# Changing an antibody Fv against an XRE family transcriptional regulator

The target is an XRE family transcriptional regulator from the Terrabacteria group: MKSYNEIIRELREDNDKTQKEIADYLGTTQQVYSRYEKGENEMPIRHIISLCKYYNVSSDYILGLTSKL

The starting Fv, numbered sequentially along each chain (H: heavy, L: light; target residues carry no prefix): VH: QVQLVESGGGVVQPGRSLRLSCAASGFDFSVAKAHWVRQAPGKGLEWVAVIWYVNNSPSYIESVKGRFTISRDNSKNTLYLQMNSLRVEDTAVYYCALHNSLFIPRIQNWGQGTLVTVSS VL: DVVMTQSPLSLAVTLGQPASISCRSTQSLERDDGTIRLNWFQQRPGQSPRRLIYKVSNRDSGVPDRFSGSESGTDFTLKISRVEAEDVGLYYCMQTVQTPYTFGQGTKVEIK

Structure prediction before any mutation:
């Protein structure tokens, strides 16, 4: 089962986005965002919510609670 | 399990149109990055177009811009390629390819291909 | 556009011997996350392509460990440690760092 930091990295990679582009959307720096993807810092809930909207996916997908159709 | 089936290929004259379909089953298409890749007879692979699952404009190789349109219908798990103003150089086997990094293992699937022949 | 150049275009290998295919890009394939977006594909005779390797060196599921990938700058290498009969076919590198995505010309591998 993938962790949410792996899932947000894979969502970004699948959509050909840079870390800077996502960081800009979240209102943070590329360096701060990079640490979320590495699992070095825990992402605040507000950013998880923003990424659900950005990728148009459920929180269950981002949090790793589902990966099935 | 995961299956991709292309359809809509055929023989047409230059200037005509075809619509290719790629029906997907066995996974959640709404989080799939989708491509069309073509291979002219006896030639190498050429990437044609991509559509993402975020709200991005699709991207195309230069030679098909303005003539081809990639689209997707998530409710039908189907990818499309609308090909207008076809030229002889568009003759190829067209493959759909889907990619999703969220599954373990990663999904990278190709259909069997559908042949498009453009000739006078 | 990023141009990918493969060499050799044709390779005849003795069964059980190693094989090496090179691919060169006209520019860096690195993203701001430090990953390098170079992929390798195999197309067996009469079949659809399949991806073998992504991000230079990561094998896809079901790909034998005799396949490996490496890089040095903008030069990339696919190695088959011991060629088997089922390895006959066409091999392509492909960059996915930017659109339009581009394939190399392909390398035909055959058994001599």
């Amino acid at each position: 089962m993938k962790s949410y930091n792996e899932i947000i990295r894979e969502l970004r990679e699948d959509n050909d986005k840079t870390q800077k582009e996502i960081a800009d959307y979240l209102g943070t720096t590329q360096q701060v965002y990079s640490r979320y993807e590495k699992g070095e810092n825990e992402m605040p809930i507000r950013h998880i919510i923003s990424l659900c909207k950005y990728y148009n996916v459920s929180s269950d997908y981002i949090l790793g609670l589902t990966s099935k159709l | 399990q995961v299956q991709l089936v292309e359809s809509g290929g055929g023989v047409v004259q230059p200037g005509r149109s075809l619509r290719l379909s790629c029906a997907a089953s066995g996974f959640d298409f709404s989080v799939a990055k989708a491509h069309w890749v073509r291979q002219a007879p006896g030639k190498g692979l050429e990437w044609v177009a991509v559509i993402w699952y975020v709200n991005n404009s699709p991207s195309y190789i230069e030679s098909v811009k303005g003539r081809f349109t990639i689209s997707r219908d998530n409710s039908k798990n189907t990818l499309y390629l609308q090909m207008n103003s076809l030229r002889v150089e568009d003759t190829a086997v067209y493959y759909c390819a889907l990619h999703n990094s969220l599954f373990i293992p990663r999904i990278q699937n190709w259909g069997q291909g559908t042949l498009v022949t453009v000739s006078s | 556009d990023v141009v990918m150049t493969q060499s050799p275009l044709s390779l005849a290998v003795t069964l059980g011997q190693p094989a090496s295919i090179s691919c060169r890009s006209t520019q860096s394939l690195e993203r701001d996350d430090g990953t390098i977006r170079l992929n390798w594909f195999q197309q067996r005779p009469g079949q659809s392509p399949r991806r073998l390797i992504y991000k230079v060196s990561n094998r896809d599921s079901g790909v034998p460990d005799r396949f490996s990938g490496s890089e040095s700058g903008t030069d990339f290498t696919l190695k088959i440690s011991r060629v088997e009969a089922e390895d006959v076919g066409l091999y392509y590198c492909m960059q996915t760092v930017q659109t339009p995505y581009t394939f190399g010309q392909g390398t035909k591998v055959e058994i001599k």

Every structure, and every gain, loss or tie in binding, is a computational estimate rather than a measurement.

## L:Arg31 to Ala

The likely effect of L:Arg31 to Ala is that predicted binding gets neither stronger nor weaker. This CDR-L1 arginine only grazes the target's loop at Asp16 and Lys17, and alanine makes no lasting contact. The long, charged side chain apparently contributes little. The starting design remains the parent.

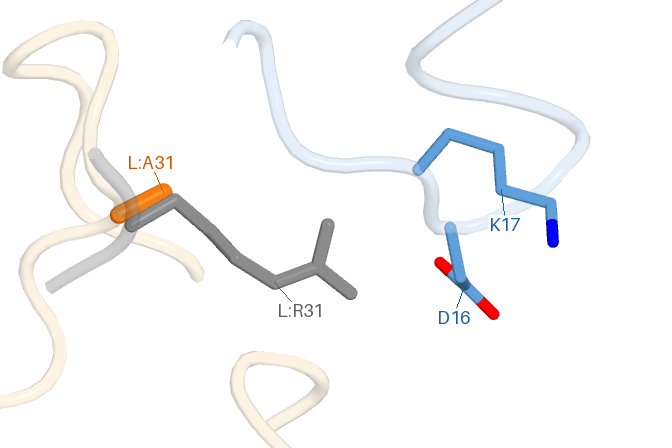
L:Arg31 to Ala near Asp16 and Lys17, with the old side chain gray, the new one orange and target residues blue. Each close-up shows one of several predicted models, with close polar atoms joined by dashes; some don't hold up in repeat predictions, and the text doesn't count them.

## H:Lys33 to Glu and H:Leu102 to Trp

Versus the parent, this mutant is predicted to be a far weaker binder. It cannot be placed reliably on the target, so only the old contacts offer clues. H:Lys33 in CDR-H1 forms a salt bridge with Asp16, which glutamate would repel. H:Leu102 in CDR-H3 rests against Leu11, where tryptophan may be too bulky. Either could be responsible, and neither is kept.

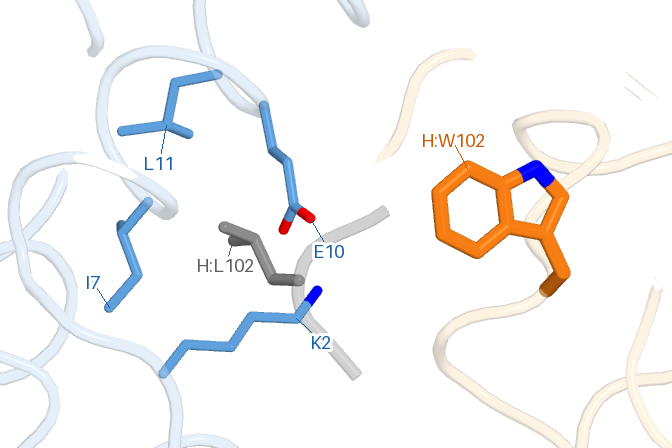
H:Leu102 to Trp, overlaid on the parent's pose, with Lys2, Ile7, Glu10 and Leu11.

## H:His99 to Arg

When H:His99 to Arg is modeled, the stability of the complex is essentially unaffected. The CDR-H3 histidine brushes Asp14. Arginine could in principle pair with that acid, but it settles on no target residue, so a nearby opposite charge does not guarantee a salt bridge. The parent stays.

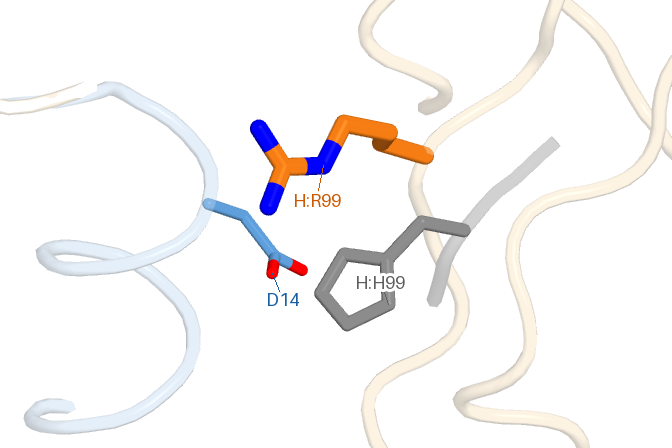
H:His99 to Arg beside Asp14.

## H:Arg106 to Gly

Under H:Arg106 to Gly, computed affinity holds steady. This CDR-H3 arginine makes salt bridges to Glu10 and Glu13 along a target helix, and glycine gives them up. They may be worth little, as exposed ion pairs often are, or new contacts such as H:Phe103 against Tyr61 may compensate. Arginine is retained.

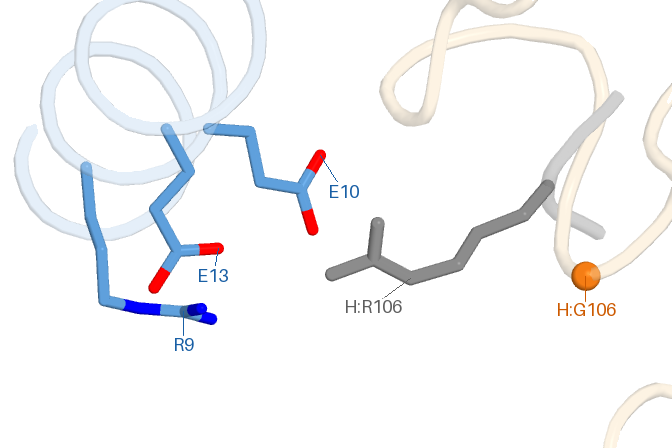
H:Arg106 to Gly, with Arg9, Glu10 and Glu13.

## L:Tyr101 to Gly

In this model, L:Tyr101 to Gly appears to leave the Fv better at binding the target. The CDR-L3 tyrosine hydrogen-bonds to Asp16, whereas glycine has no steady contact. The new contacts are in CDR-L1: L:Arg31 meets Thr18, and L:Asp32 gains a backbone hydrogen bond with Gln30. Removing the ring may let the light chain settle more favorably, despite some lost heavy-chain contacts. This mutant becomes the parent.

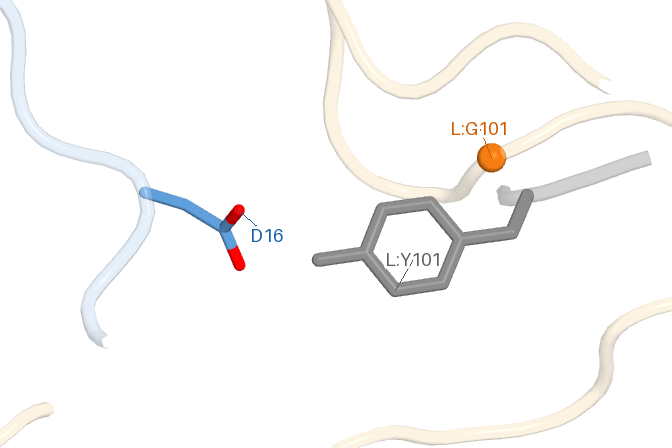
L:Tyr101 to Gly beside Asp16.

## H:Tyr53 to Thr and L:Arg31 to Leu

The model suggests that these changes leave affinity higher than before. In CDR-H2, tyrosine lies against Asp14 and hydrogen-bonds to it. The smaller threonine instead bonds to Asn15 through both backbone and side chain, which plausibly suits this polar end of the helix. Leucine at L:31 touches Thr18 more lightly than arginine does. The two contributions cannot be separated, and both changes carry forward.

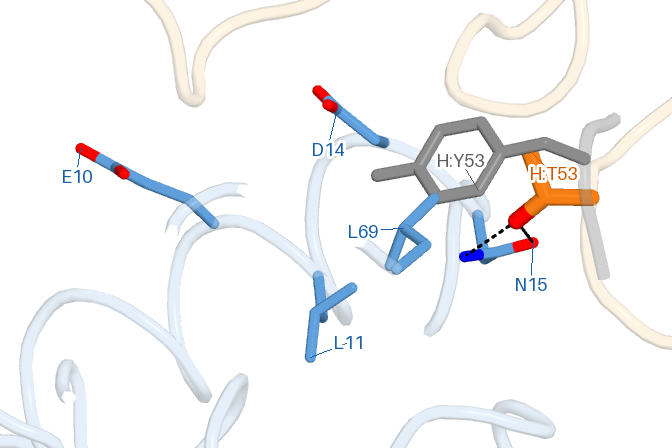
H:Tyr53 to Thr, with Glu10, Leu11, Asp14, Asn15 and Leu69.

## H:Ser30 to Phe, H:Asn100 to Asp and H:Ser101 to Asp

The expected effect of these changes is that binding gets much weaker. The CDR-H1 phenylalanine finds a new contact with Leu69, but CDR-H3 loses its hold. H:Ser101 hydrogen-bonds to Asp14 and, through the backbone, to Lys2; its replacement does neither. H:Asp100 also puts negative charge close to Asp14. Repulsion and lost hydrogen bonds are plausible causes, though no change is tested alone. The parent stays.

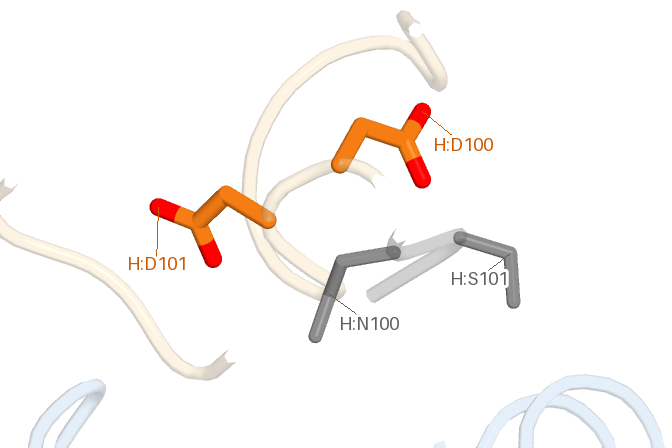
H:Asn100 to Asp and H:Ser101 to Asp, with the parent overlaid on the mutant's pose and no target residue near enough to show.

## H:Phe103 to Leu, L:Asp33 to Leu and L:Arg37 to Leu

Compared with the parent, this mutant is predicted to bind far more weakly. No trustworthy binding arrangement emerges. In the parent, H:Phe103 only skims Lys2, but the CDR-L1 residues form salt bridges: L:Asp33 with Arg12, and L:Arg37 with Glu13. Leucines cannot answer those charges, which makes the light-chain changes the likelier culprits. None is kept.

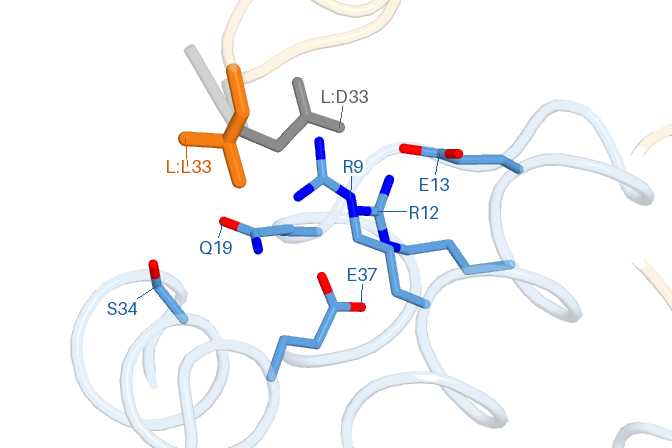
L:Asp33 to Leu, with Arg9, Arg12, Glu13, Gln19, Ser34 and Glu37.

## H:Val31 to Ile, H:Asn55 to Ile and L:Val97 to Ile

When these changes are modeled, the complex is stabilized. H:31 contacts Leu69 both before and after, and L:97 has no steady target contact in either form. The clearest difference is in CDR-H2, where H:Asn55 has no regular partner but isoleucine packs against Asn15, Tyr54 and Tyr55. Nearby, H:Asn56 gains hydrogen bonds to Lys17 and the Asn15 backbone.

Covering the tyrosine rings with a nonpolar side chain is an attractive explanation, although that change is not isolated. All three enter the new parent.

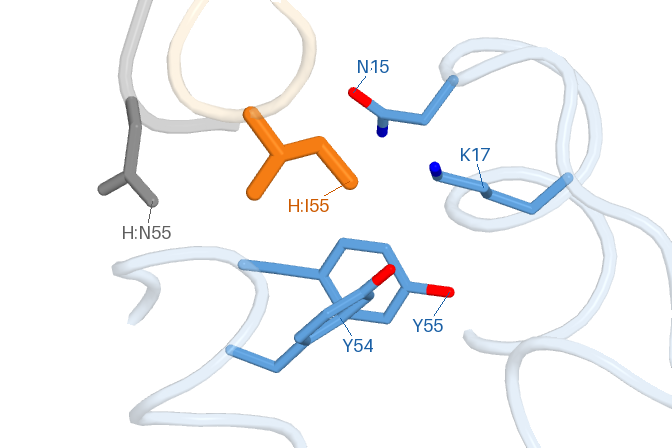
H:Asn55 to Ile, with Asn15, Lys17, Tyr54 and Tyr55.

## H:Asn56 to Ala and L:Thr99 to Phe

Under these changes, predicted affinity drops sharply. Alanine cannot make the hydrogen bonds to Asn15 and Lys17, and neighboring H:Ile55 loses contact with Asn15 and Tyr54. In CDR-L3, phenylalanine still meets Asp16, as threonine does, but a large nonpolar ring may be a poor neighbor for a carboxylate. The blame cannot be assigned to either change, and the parent stays.

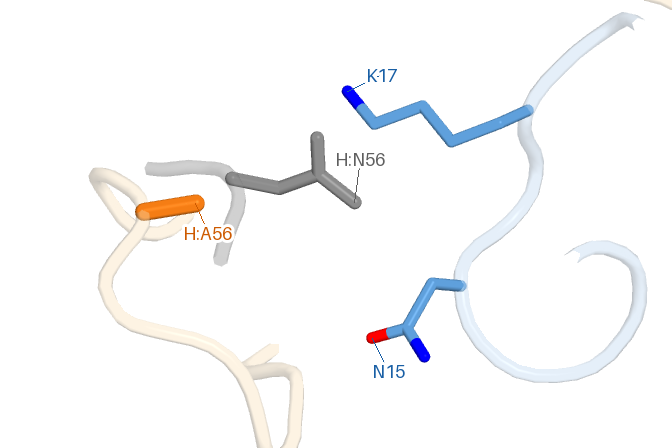
H:Asn56 to Ala, with Asn15 and Lys17.

## H:Trp52 to Arg

In this model, H:Trp52 to Arg appears to leave the Fv no better or worse at binding. The CDR-H2 tryptophan lies across Asn15 and Asp16 and hydrogen-bonds to Asp16. Arginine covers the same residues and makes a salt bridge instead. Both have a flat end bearing a hydrogen-bond donor, which may be what matters here. Tryptophan stays.

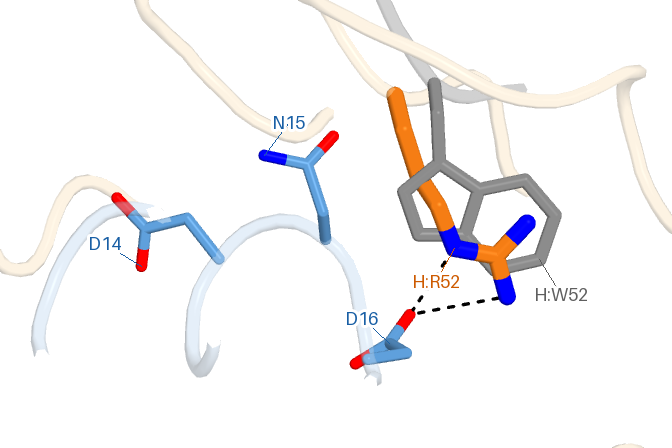
H:Trp52 to Arg, with Asp14, Asn15 and Asp16.

## H:Ile31 to Val, H:Trp52 to Arg and H:Leu102 to Ile

The model suggests that this combination leaves affinity about where it was. Valine keeps the Leu69 contact and adds Tyr61, while arginine again pairs with Asp16. H:Leu102 sits against Glu10, Leu11 and Tyr61, but isoleucine only grazes Lys2 and Ser67. H:Ile55 also loses some packing. Renewed hydrogen bonds from H:Thr53 to Asn15 may offset these losses. The parent is unchanged.

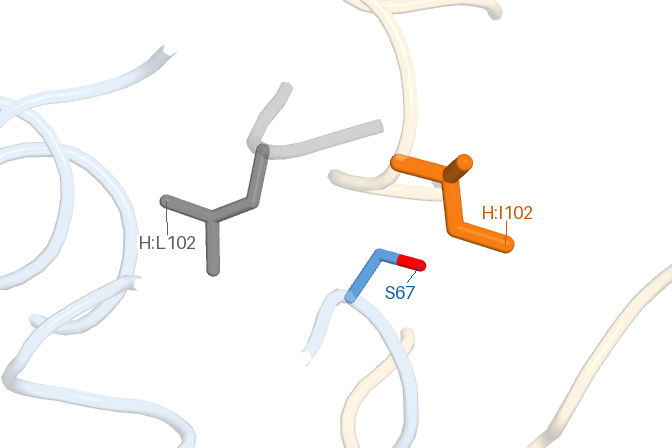
H:Leu102 to Ile near Ser67, with the parent overlaid on the mutant's pose.

## H:Lys33 to Arg and H:Arg106 to Asp

The expected effect of this pair is that binding gets far weaker. The mutant has no dependable pose. H:Arg106 pairs with Glu10 in the parent, and since glycine was tolerated earlier, aspartate may hurt by adding repulsion rather than by removing a bridge. Arginine at H:33 keeps the charge that suits Asp16, but its larger head may not fit. Neither change is kept.

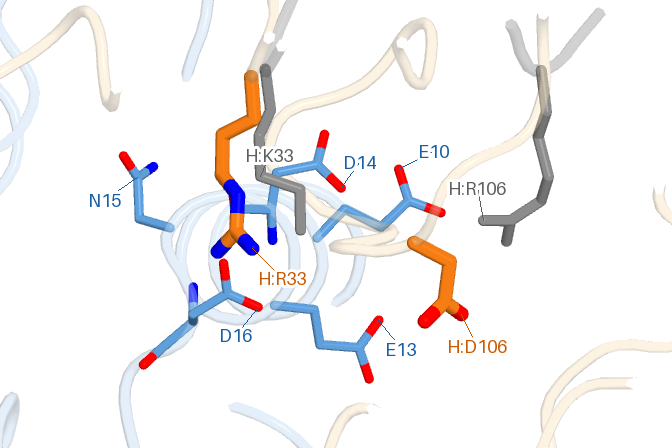
H:Lys33 to Arg and H:Arg106 to Asp, overlaid on the parent's pose, with Glu10, Glu13, Asp14, Asn15 and Asp16.

## H:Ser101 to Ile and L:Asp33 to Glu

Versus the parent, this mutant is computed to be a much weaker binder. Isoleucine loses serine's hydrogen bonds to Lys2 and Asp14, making only glancing contacts. Glutamate leaves Arg12 and Gln19 for Ser34 and Lys38, while L:Asp32 takes over Arg12 and lets go of Lys20 and Gln30. The new salt bridges apparently do not make up for disturbing both loops. The parent stays.

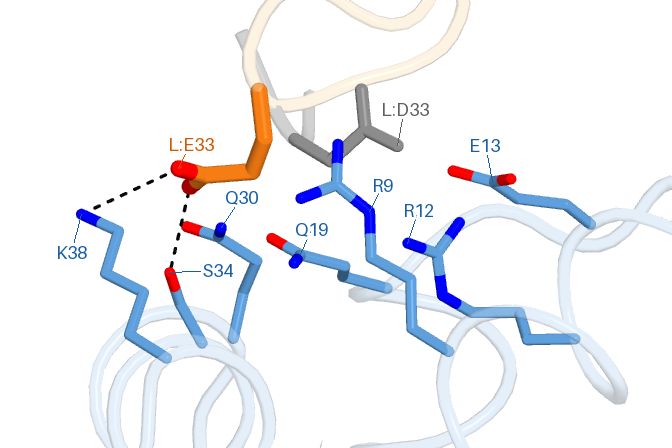
L:Asp33 to Glu, with Arg12, Gln19, Ser34 and Lys38 among the surrounding target residues.

## L:Asp33 to Glu and L:Thr99 to Glu

When this pair is modeled, the complex is strongly destabilized. The Fv shifts on the target, and L:Glu33 finds no steady partner in place of Arg12. L:Glu99 brings a like charge close to Asp16, where threonine is neutral. Extra length at one site and repulsion at the other could each contribute. Both changes are dropped.

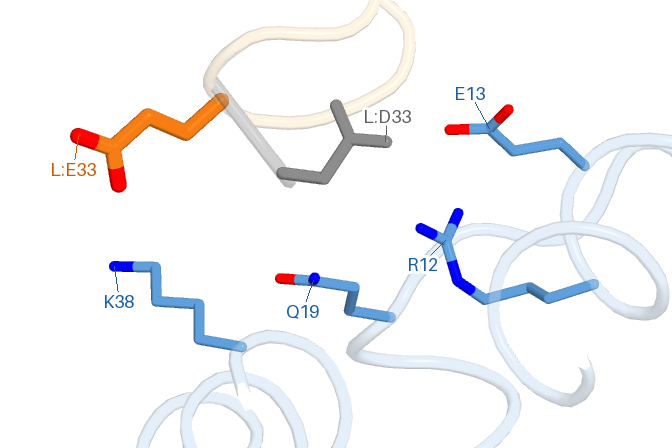
L:Asp33 to Glu, with Arg12, Glu13, Gln19 and Lys38.

## L:Arg37 to Ser and L:Lys55 to Arg

Under these changes, computed affinity falls steeply. The model cannot dock the mutant with confidence. In the parent, L:Arg37 and the CDR-L2 residue L:Lys55 both pair with Glu13, despite lying near Arg12 and Arg9, respectively. Serine removes one bridge, and a bulkier arginine may crowd Arg9, though neither effect is isolated. The parent stays.

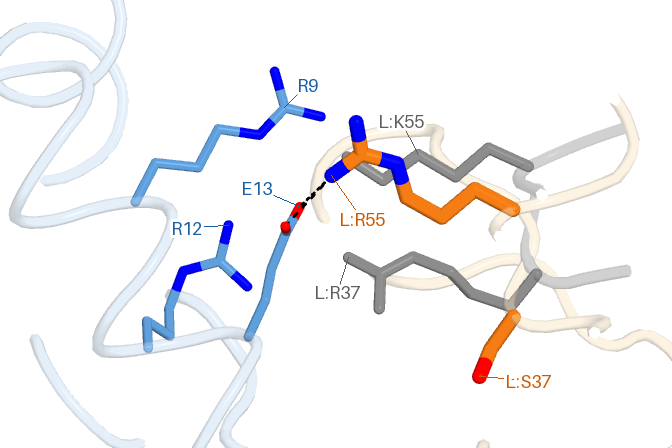
L:Arg37 to Ser and L:Lys55 to Arg, with Arg9, Arg12 and Glu13.

## H:Trp52 to Arg and H:Asn56 to Asp

In this model, the pair appears to leave binding about the same. Arginine once more bridges to Asp16. Aspartate loses asparagine's hydrogen bonds to Asn15 and Lys17, while H:Thr53 and H:Val54 gain bonds to Asn15. The H:Asn56 bonds therefore seem replaceable, so their loss alone may not explain the earlier mutant carrying alanine there. The parent is retained.

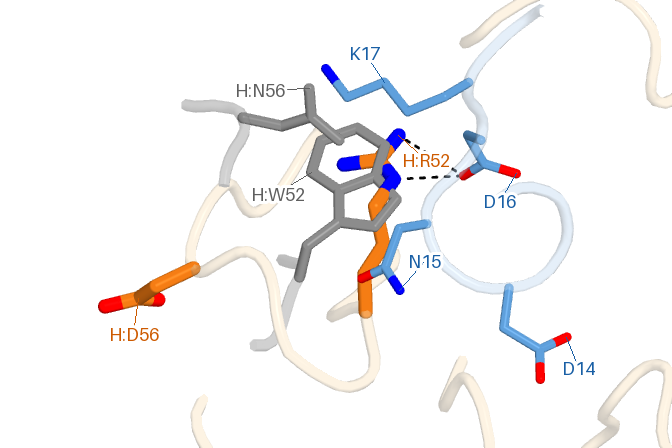
H:Trp52 to Arg and H:Asn56 to Asp, with Asp14, Asn15, Asp16 and Lys17.

## The best design

The best design is the last parent: VH: QVQLVESGGGVVQPGRSLRLSCAASGFDFSIAKAHWVRQAPGKGLEWVAVIWTVINSPSYIESVKGRFTISRDNSKNTLYLQMNSLRVEDTAVYYCALHNSLFIPRIQNWGQGTLVTVSS VL: DVVMTQSPLSLAVTLGQPASISCRSTQSLELDDGTIRLNWFQQRPGQSPRRLIYKVSNRDSGVPDRFSGSESGTDFTLKISRVEAEDVGLYYCMQTIQTPGTFGQGTKVEIK

It carries H:Val31 to Ile, H:Tyr53 to Thr, H:Asn55 to Ile, L:Arg31 to Leu, L:Val97 to Ile and L:Tyr101 to Gly. It is predicted to bind far better than the starting Fv, with moderate confidence in the modeled interface.

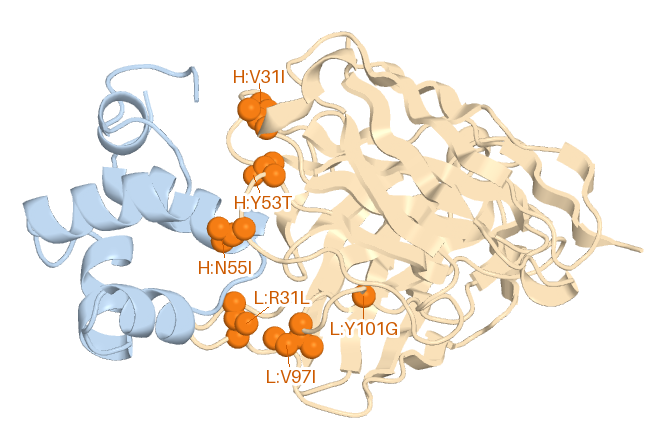
The final complex, with the target pale blue, the Fv pale orange and side chains that differ from the start as orange spheres.

## What this target wants from a binder

The predictions favor a binder that matches the charged and polar stretch from Glu10 to Lys20. They favor lysine at H:33 for Asp16, a small hydrogen-bonding serine at H:101 for Asp14, aspartate at L:33 for Arg12, and L:Arg37 and L:Lys55 for Glu13. Every mutant altering these positions is predicted to bind far worse, though each carries more than one change. L:Asp32 extends the interface to Gln19, Lys20 and Gln30.

Around this core, the predictions favor medium-sized nonpolar side chains: isoleucine at H:55 against Tyr54 and Tyr55, leucine or isoleucine at H:102, and isoleucine or valine at H:31 by Leu69. Tryptophan and arginine both suit H:52, and threonine at H:53 accompanies a gain. Glycine in place of L:Tyr101 is the only improvement traced to a single change.

The predictions argue against new acids near Glu10, Asp14 or Asp16, and against replacing L:Thr99 with a bulky or acidic residue. They also caution against assuming that a swap is safe because it preserves charge, since a longer or wider side chain may miss its partner.